Q: The target is an acyl carrier protein from Bacillota: MNFEEKIISIIKNNTEGKNKDVTISTDIRKDLGIDSFDSLMVITALEDEFSIYIPDTDFEGINTVSDIIRLLLEKYPDLGEKSYD

The starting binder is a nanobody, numbered sequentially along its chain: QVQLQESGGGLVQAGGSLRLSCAASGRIFDDNVIGWFRQAPGKEREFVAAIRWGDGRAKYVDSVKGRFTISRDNSKNTVYLEMNSLKPEDTAVYYCGAPKSGKYFRFRASAIDYWGQGTQVTVSS

In silico complex, binder last:
Amino acid sequence: MNFEEKIISIIKNNTEGKNKDVTISTDIRKDLGIDSFDSLMVITALEDEFSIYIPDTDFEGINTVSDIIRLLLEKYPDLGEKSYD
Amino acid sequence: QVQLQESGGGLVQAGGSLRLSCAASGRIFDDNVIGWFRQAPGKEREFVAAIRWGDGRAKYVDSVKGRFTISRDNSKNTVYLEMNSLKPEDTAVYYCGAPKSGKYFRFRASAIDYWGQGTQVTVSS
């Protein structure tokens, strides 16, 4: 799968979003009904999958899936050029 | 500034139960998260369960869901881990931990700044 598909997969597996449509425009808090505590599971899973660190200040500015993609590609552009399982 | 101390470990037969306690000294704020982690011999310390202090919301690693319950008691400044249906693979030293003030919790041991001394849980077959 591509990078966007991998991000969406991680979000679905680490929230109650498994049974919901998740797209790049999905707001993680509003549309998936999760609070800041729930979002830490997503952030931890992203850090673990890609072997990266997401500073708390960057994380506070994230609302949508596209925000996550943009943030990660700005800091780690090579992630967008890989295939994922 | 928080100091953590675990207790309640011991030897139990498979299928048995134990309740671990994590006594905290110092102030715990509503948005603070305290987690339980465990380390089996020769393995890395792994996430087990976490609780948000203010509302008691909990998260668990999949392998303990339905068997373990994390809770807290504000009046005793204590976090508990109630472990039921214990299996030999649950054998480990159990630690409670928290990140330092101002840092967000992560569900992995490398992000934890303050640890208790640990309490041994041994589950025999």

A: All structures and effects described here come from a structural model, so they are plausible predictions that no measurement has verified.

Q: What does K59F+Y104K+F107L do to the starting nanobody?

A: It is predicted to diminish binding sharply, leaving no reliable pose. In the starting design, Lys59 in CDR2 forms a salt bridge with the target's Asp38. In CDR3, Tyr104 hydrogen-bonds to the target's Asp56 and Glu60, while Phe107 rests on its Phe37, Leu40, Met41 and Thr44. A charge and two rings go at once, so no single substitution can be blamed.

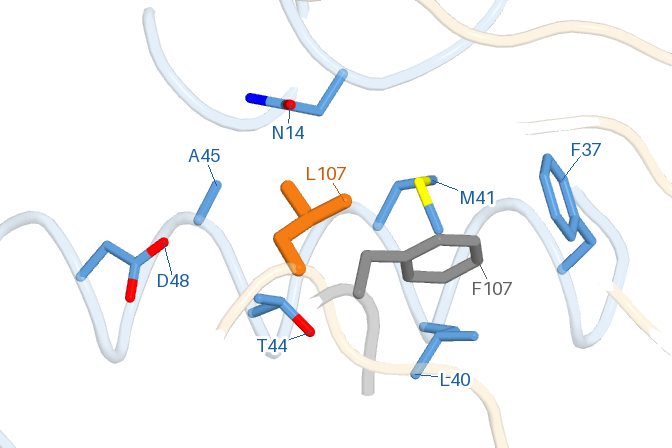
F107L near the target's Phe37, Leu40, Met41 and Thr44, with the old side chain gray, the new one orange and target residues blue. Only one of the repeated predictions is pictured each time, with dashes for its possible hydrogen bonds; the text follows the consensus of the predictions, so the two can differ.

Q: And Y104L+R106Y+R108G, all in CDR3?

A: Computed binding drops steeply, with no convincing placement. The binder's Arg106 normally forms salt bridges with the target's Glu47 and Asp56, and Arg108 with Glu47 and Asp48. Removing both positive charges from this acidic patch is a likely cause, though Tyr104 changes too.

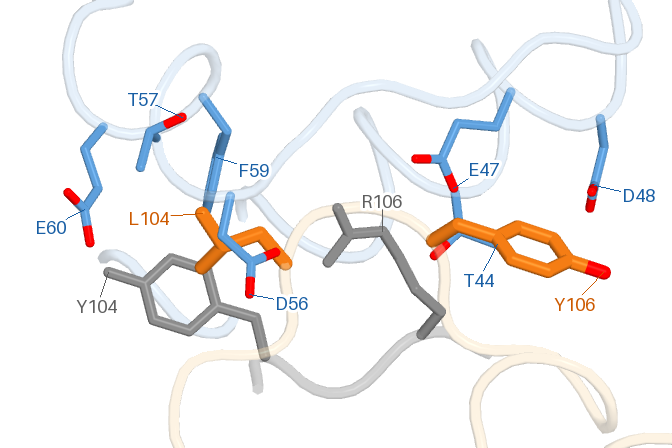
R106Y and Y104L, laid onto the earlier pose, near the target's Glu47, Asp56 and Glu60.

Q: What about R57G in CDR2?

A: Predicted affinity is about unchanged, so the starting design stays. Arg57 pairs with the target's Asp35 and Asp38 and leans on Phe37, whereas glycine only grazes Phe37. Those salt bridges seem to add little overall, perhaps because the binder's Arg52 and Lys59 already engage the same aspartates.

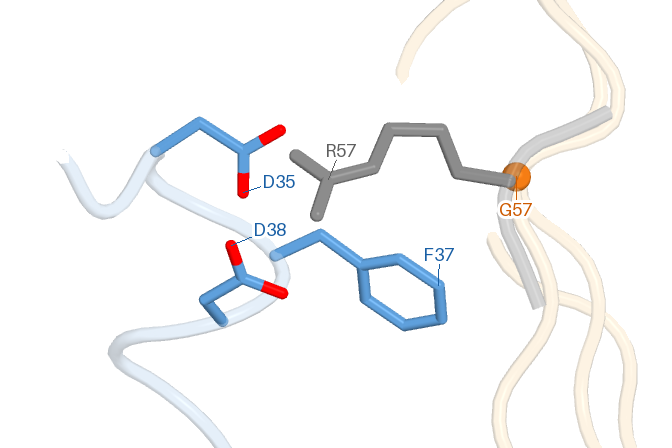
R57G beside the target's Asp35, Phe37 and Asp38.

Q: How does G102E in CDR3 fare?

A: Computed binding goes up, and this mutant becomes the best design so far. Gly102 only brushes the target's Asp56, and glutamate makes no lasting contact, so the contacts do not explain the gain. Replacing a flexible glycine might steady the loop.

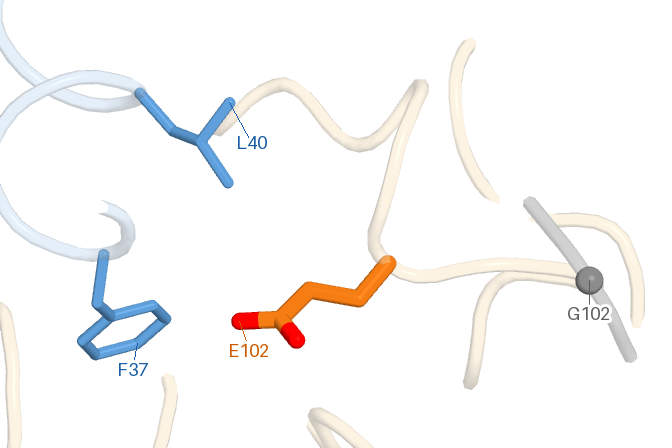
G102E, with the old binder laid onto the new pose, and the target's Phe37 and Leu40.

Q: With Glu102 in place, what does R57H do?

A: It is predicted to boost binding and is carried forward. Here Arg57 touches the target's Phe37 and forms a salt bridge with Asp38. Histidine lies against both and hydrogen-bonds to Asp38, while the binder's Lys59 loses some packing on that aspartate. A compact polar ring may suit this spot, where aromatic and acidic residues meet.

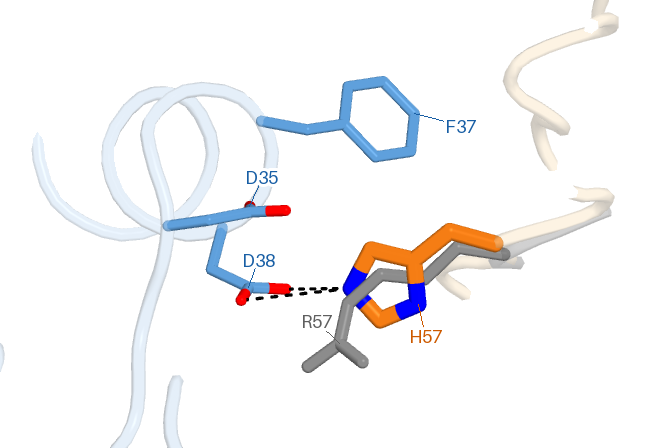
R57H next to the target's Asp35, Phe37 and Asp38.

Q: What happens with V33P in CDR1?

A: Computed binding holds roughly level, and Val33 stays. Proline, also small and nonpolar, touches the target's Phe37 as valine does. The binder's Phe105 gains contact with Phe37, and its Asp62 pairs with the target's Lys18, without evident benefit.

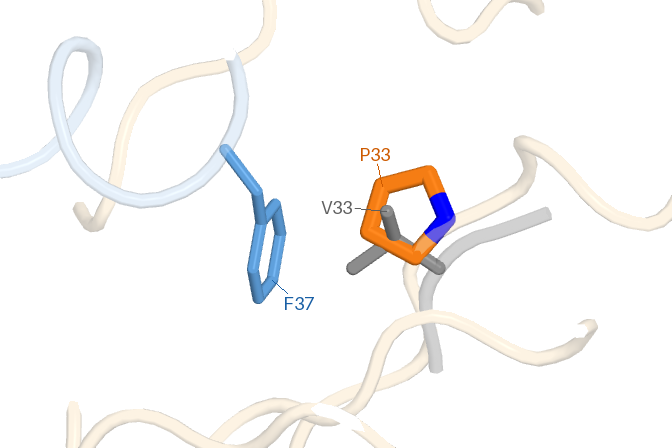
V33P beside the target's Phe37.

Q: What about R106D?

A: Predicted affinity decreases greatly, and no dependable pose emerges. Besides its salt bridges to the target's Glu47 and Asp56, Arg106 lies along Ile43 and Thr44 and hydrogen-bonds to the backbone of Ile54. Aspartate is probably too short for these contacts and repelled by the surrounding acids.

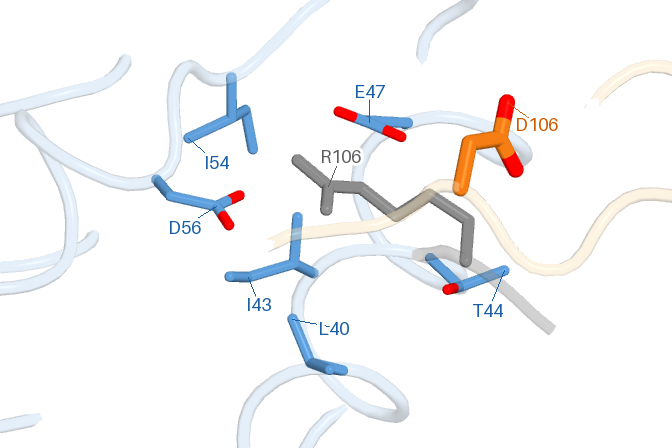
R106D, laid onto the earlier pose, among the target's Ile43, Thr44, Glu47, Ile54 and Asp56.

Q: What does F107Y do?

A: Computed binding goes down. Like phenylalanine, tyrosine covers the target's Phe37, Leu40 and Met41 and keeps a backbone hydrogen bond with Thr44. It even adds packing on Thr44 and a hydrogen bond to the backbone of Phe37. These may not repay the cost of taking a hydroxyl out of water into a greasy patch.

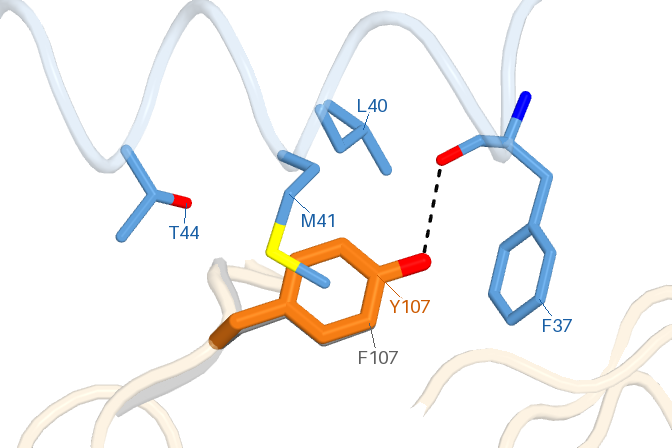
F107Y against the target's Phe37, Leu40, Met41 and Thr44.

Q: And F107I?

A: This substitution is predicted to diminish binding severely, and the mutant finds no trustworthy pose. Isoleucine is hydrophobic, but its shorter, branched shape probably cannot span the target's Phe37, Leu40 and Met41 as a flat ring does.

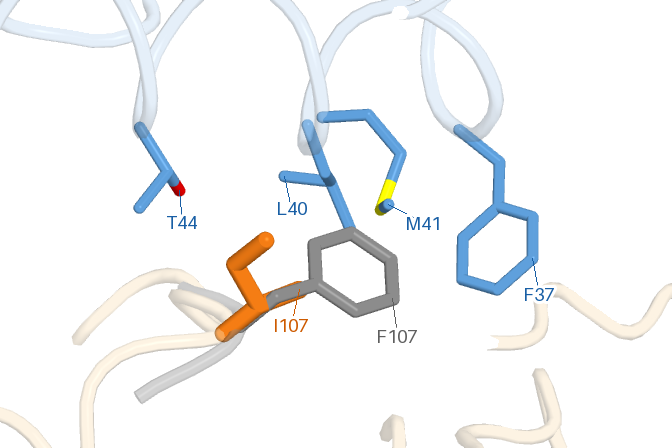
F107I with the target's Phe37, Leu40, Met41 and Thr44.

Q: How does I51Y+F105Y+F107Y turn out?

A: Predicted affinity decreases a great deal, with no credible placement. Before the change, Ile51 in CDR2 scarcely reaches the target's Phe37, and Phe105 in CDR3 rests on its Leu40. F107Y alone does less harm, so the other two tyrosines probably add to the loss, though their shares cannot be separated.

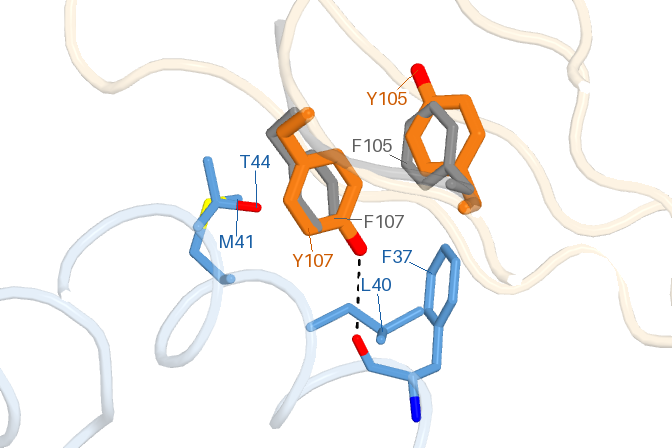
F107Y and F105Y near the target's Phe37, Leu40, Met41 and Thr44.

Q: What about R108Y?

A: Computed binding goes down heavily. Tyrosine touches the target's Thr44 and hydrogen-bonds to Glu47, but arginine's salt bridges to Glu47 and Asp48 are gone. Elsewhere, the binder's Tyr104 gains contacts, while His57 and Arg106 lose some packing. A neutral hydrogen bond seems a poor replacement for a positive charge between two acids.

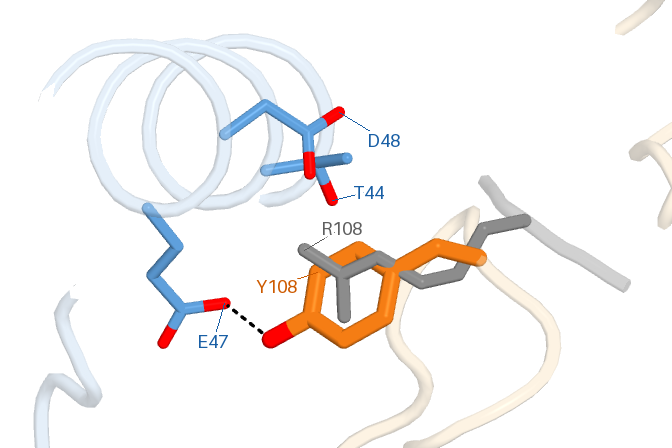
R108Y beside the target's Thr44, Glu47 and Asp48.

Q: What happens with F107R?

A: Predicted affinity decreases steeply, and the pose becomes uncertain. Although the target is acidic overall, the binder's Phe107 sits on nonpolar Phe37, Leu40 and Met41. Arginine would give up the ring's packing and probably leave a charge there without a partner.

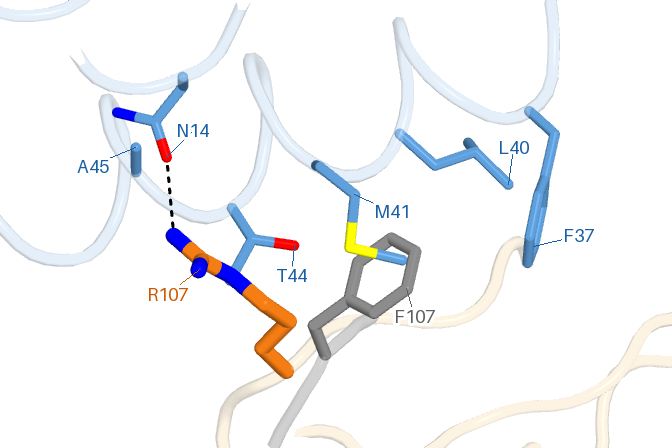
F107R near the target's Phe37, Leu40, Met41 and Thr44.

Q: And R106W?

A: Tryptophan is predicted to diminish binding greatly, with no reliable arrangement of the two proteins. It offers plenty of surface but no charge for the target's Glu47 and Asp56. Its rigid rings may also fit poorly where arginine stretches toward the target's Ile54.

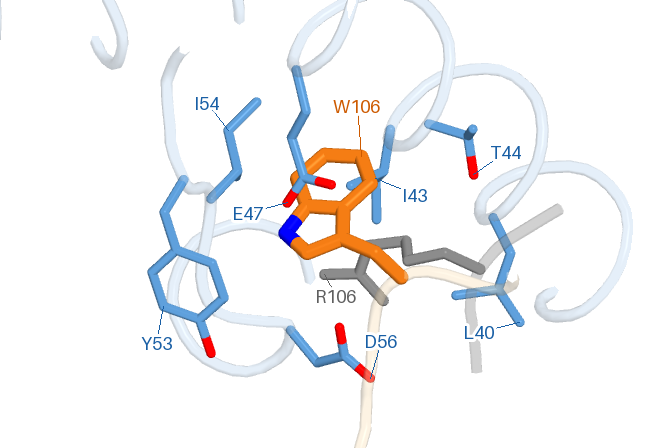
R106W, laid onto the earlier pose, among the target's Ile43, Thr44, Glu47, Ile54 and Asp56.

Q: What does V33I+S101D+Y104K do?

A: Predicted affinity increases, making this mutant the best design so far. Ile33 touches the target's Phe37 as valine does, and position 101 in CDR3 makes no stable contact either way. Tyr104 by now only skims the target's Tyr53 and Asp56, and lysine just grazes Asp56. The binder's Lys59 regains packing on Asp38, while Arg106 loses its salt bridge to Asp56.

These contacts do not clearly explain the gain, and no one substitution can take the credit. Y104K also appears in the first mutant, so it is evidently tolerable in some settings.

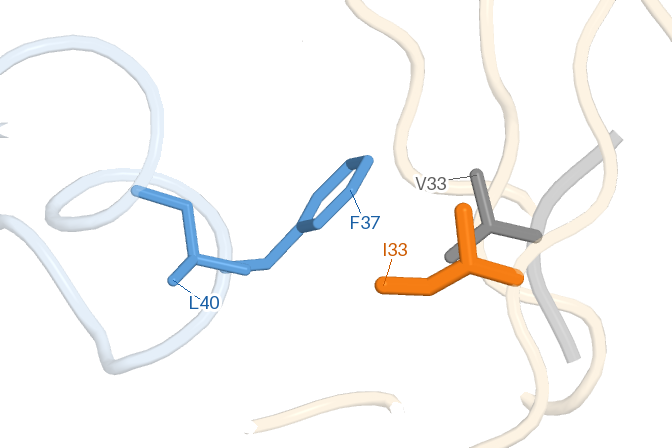
V33I near the target's Phe37 and Leu40.

Q: On that design, what does R106M do?

A: Computed binding falls sharply, and no believable pose remains. Methionine might mimic arginine's packing along the target's Ile43 and Thr44, but it cannot form the salt bridge to Glu47 or donate a side-chain hydrogen bond to the backbone of Ile54. Length and flexibility seem insufficient.

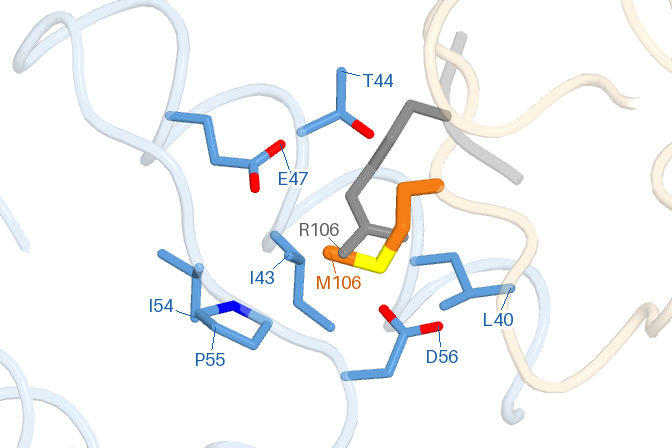
R106M among the target's Ile43, Thr44, Glu47, Ile54 and Asp56.

Q: And R106Q?

A: It is predicted to diminish binding drastically, again without a dependable pose. Glutamine can donate hydrogen bonds but is shorter and neutral. Together with the other substitutions here, this suggests that reaching the target's Glu47 and Ile54 takes arginine's combination of length, charge and hydrogen-bond donors.

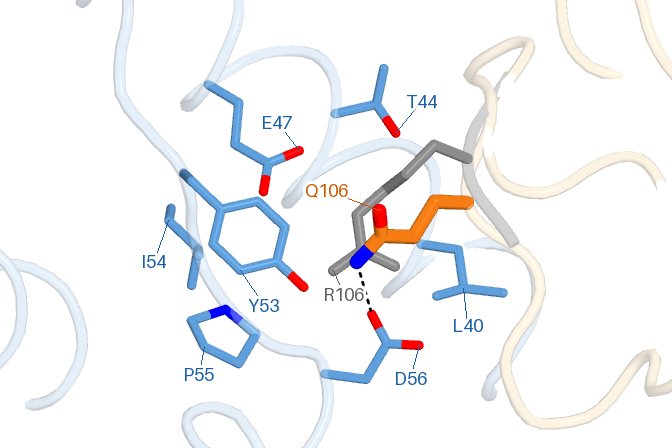
R106Q near the target's Thr44, Glu47, Ile54 and Asp56.

Q: How does K59S fare?

A: Predicted affinity decreases by a wide margin. Lys59 lies across the target's Phe37 and Met41 and pairs with Asp38. Serine hardly reaches the first two and loses the salt bridge, while the binder's Asp55 ends up near the target's like-charged Asp35. Both lysine's carbon chain and its charged tip probably matter.

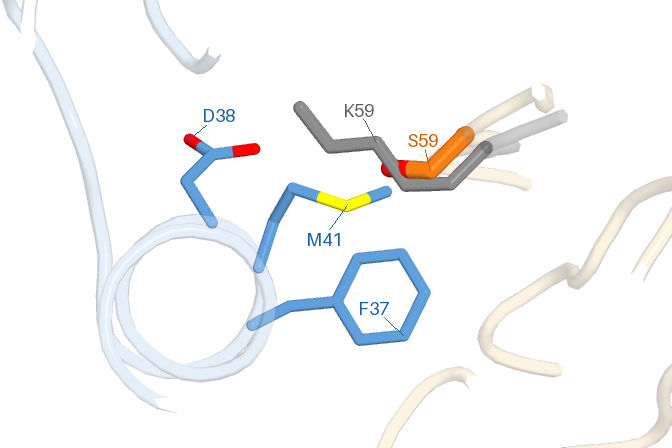
K59S beside the target's Phe37, Asp38 and Met41.

Q: What about I33L?

A: Computed binding goes down a long way, although leucine still touches the target's Phe37. The binder's His57 loses its hydrogen bond to Asp38 and Phe105 its contact with Leu40, while Lys104 and Arg106 gain contacts with Asp56. Leucine branches farther from the backbone than valine or isoleucine, which may shift how the neighboring loops sit.

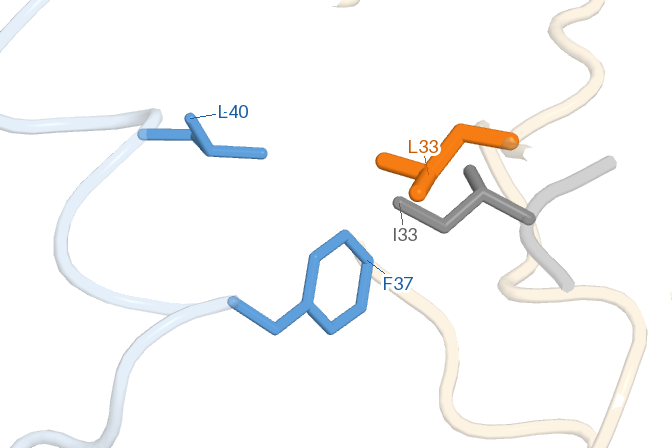
I33L near the target's Phe37 and Leu40.

Q: Which design is best overall?

A: The nanobody carrying V33I+R57H+S101D+G102E+Y104K, which has a confidently modelled interface and far stronger predicted binding than the start: QVQLQESGGGLVQAGGSLRLSCAASGRIFDDNIIGWFRQAPGKEREFVAAIRWGDGHAKYVDSVKGRFTISRDNSKNTVYLEMNSLKPEDTAVYYCGAPKDEKKFRFRASAIDYWGQGTQVTVSS

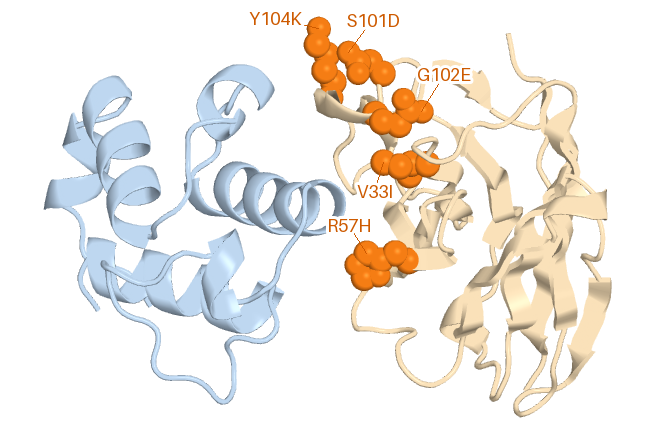
The whole final complex, with the target pale blue, the binder pale orange and the side chains that differ from the start as orange spheres.

Q: What does this target want from a binder?

A: The predictions favor covering the target's hydrophobic patch of Phe37, Leu40 and Met41 while placing positive charges at the flanking acids. On the binder, that means phenylalanine at 107, arginine at 106 for Glu47 and the Ile54 backbone, arginine at 108 for Glu47 and Asp48, and lysine at 59 for Asp38. Arg52 pairs with the target's Asp35 and Phe105 rests on its Leu40, though neither is changed on its own.

Around the target's Phe37, they favor histidine at binder position 57 and a compact nonpolar residue at 33, where isoleucine serves and leucine does not. Glutamate at 102 is favored despite lacking a lasting contact. They disfavor removing the charges at 59, 106 or 108, and putting a hydroxyl, a charge or a branched aliphatic side chain at 107. Extra contacts alone do not ensure better predicted binding.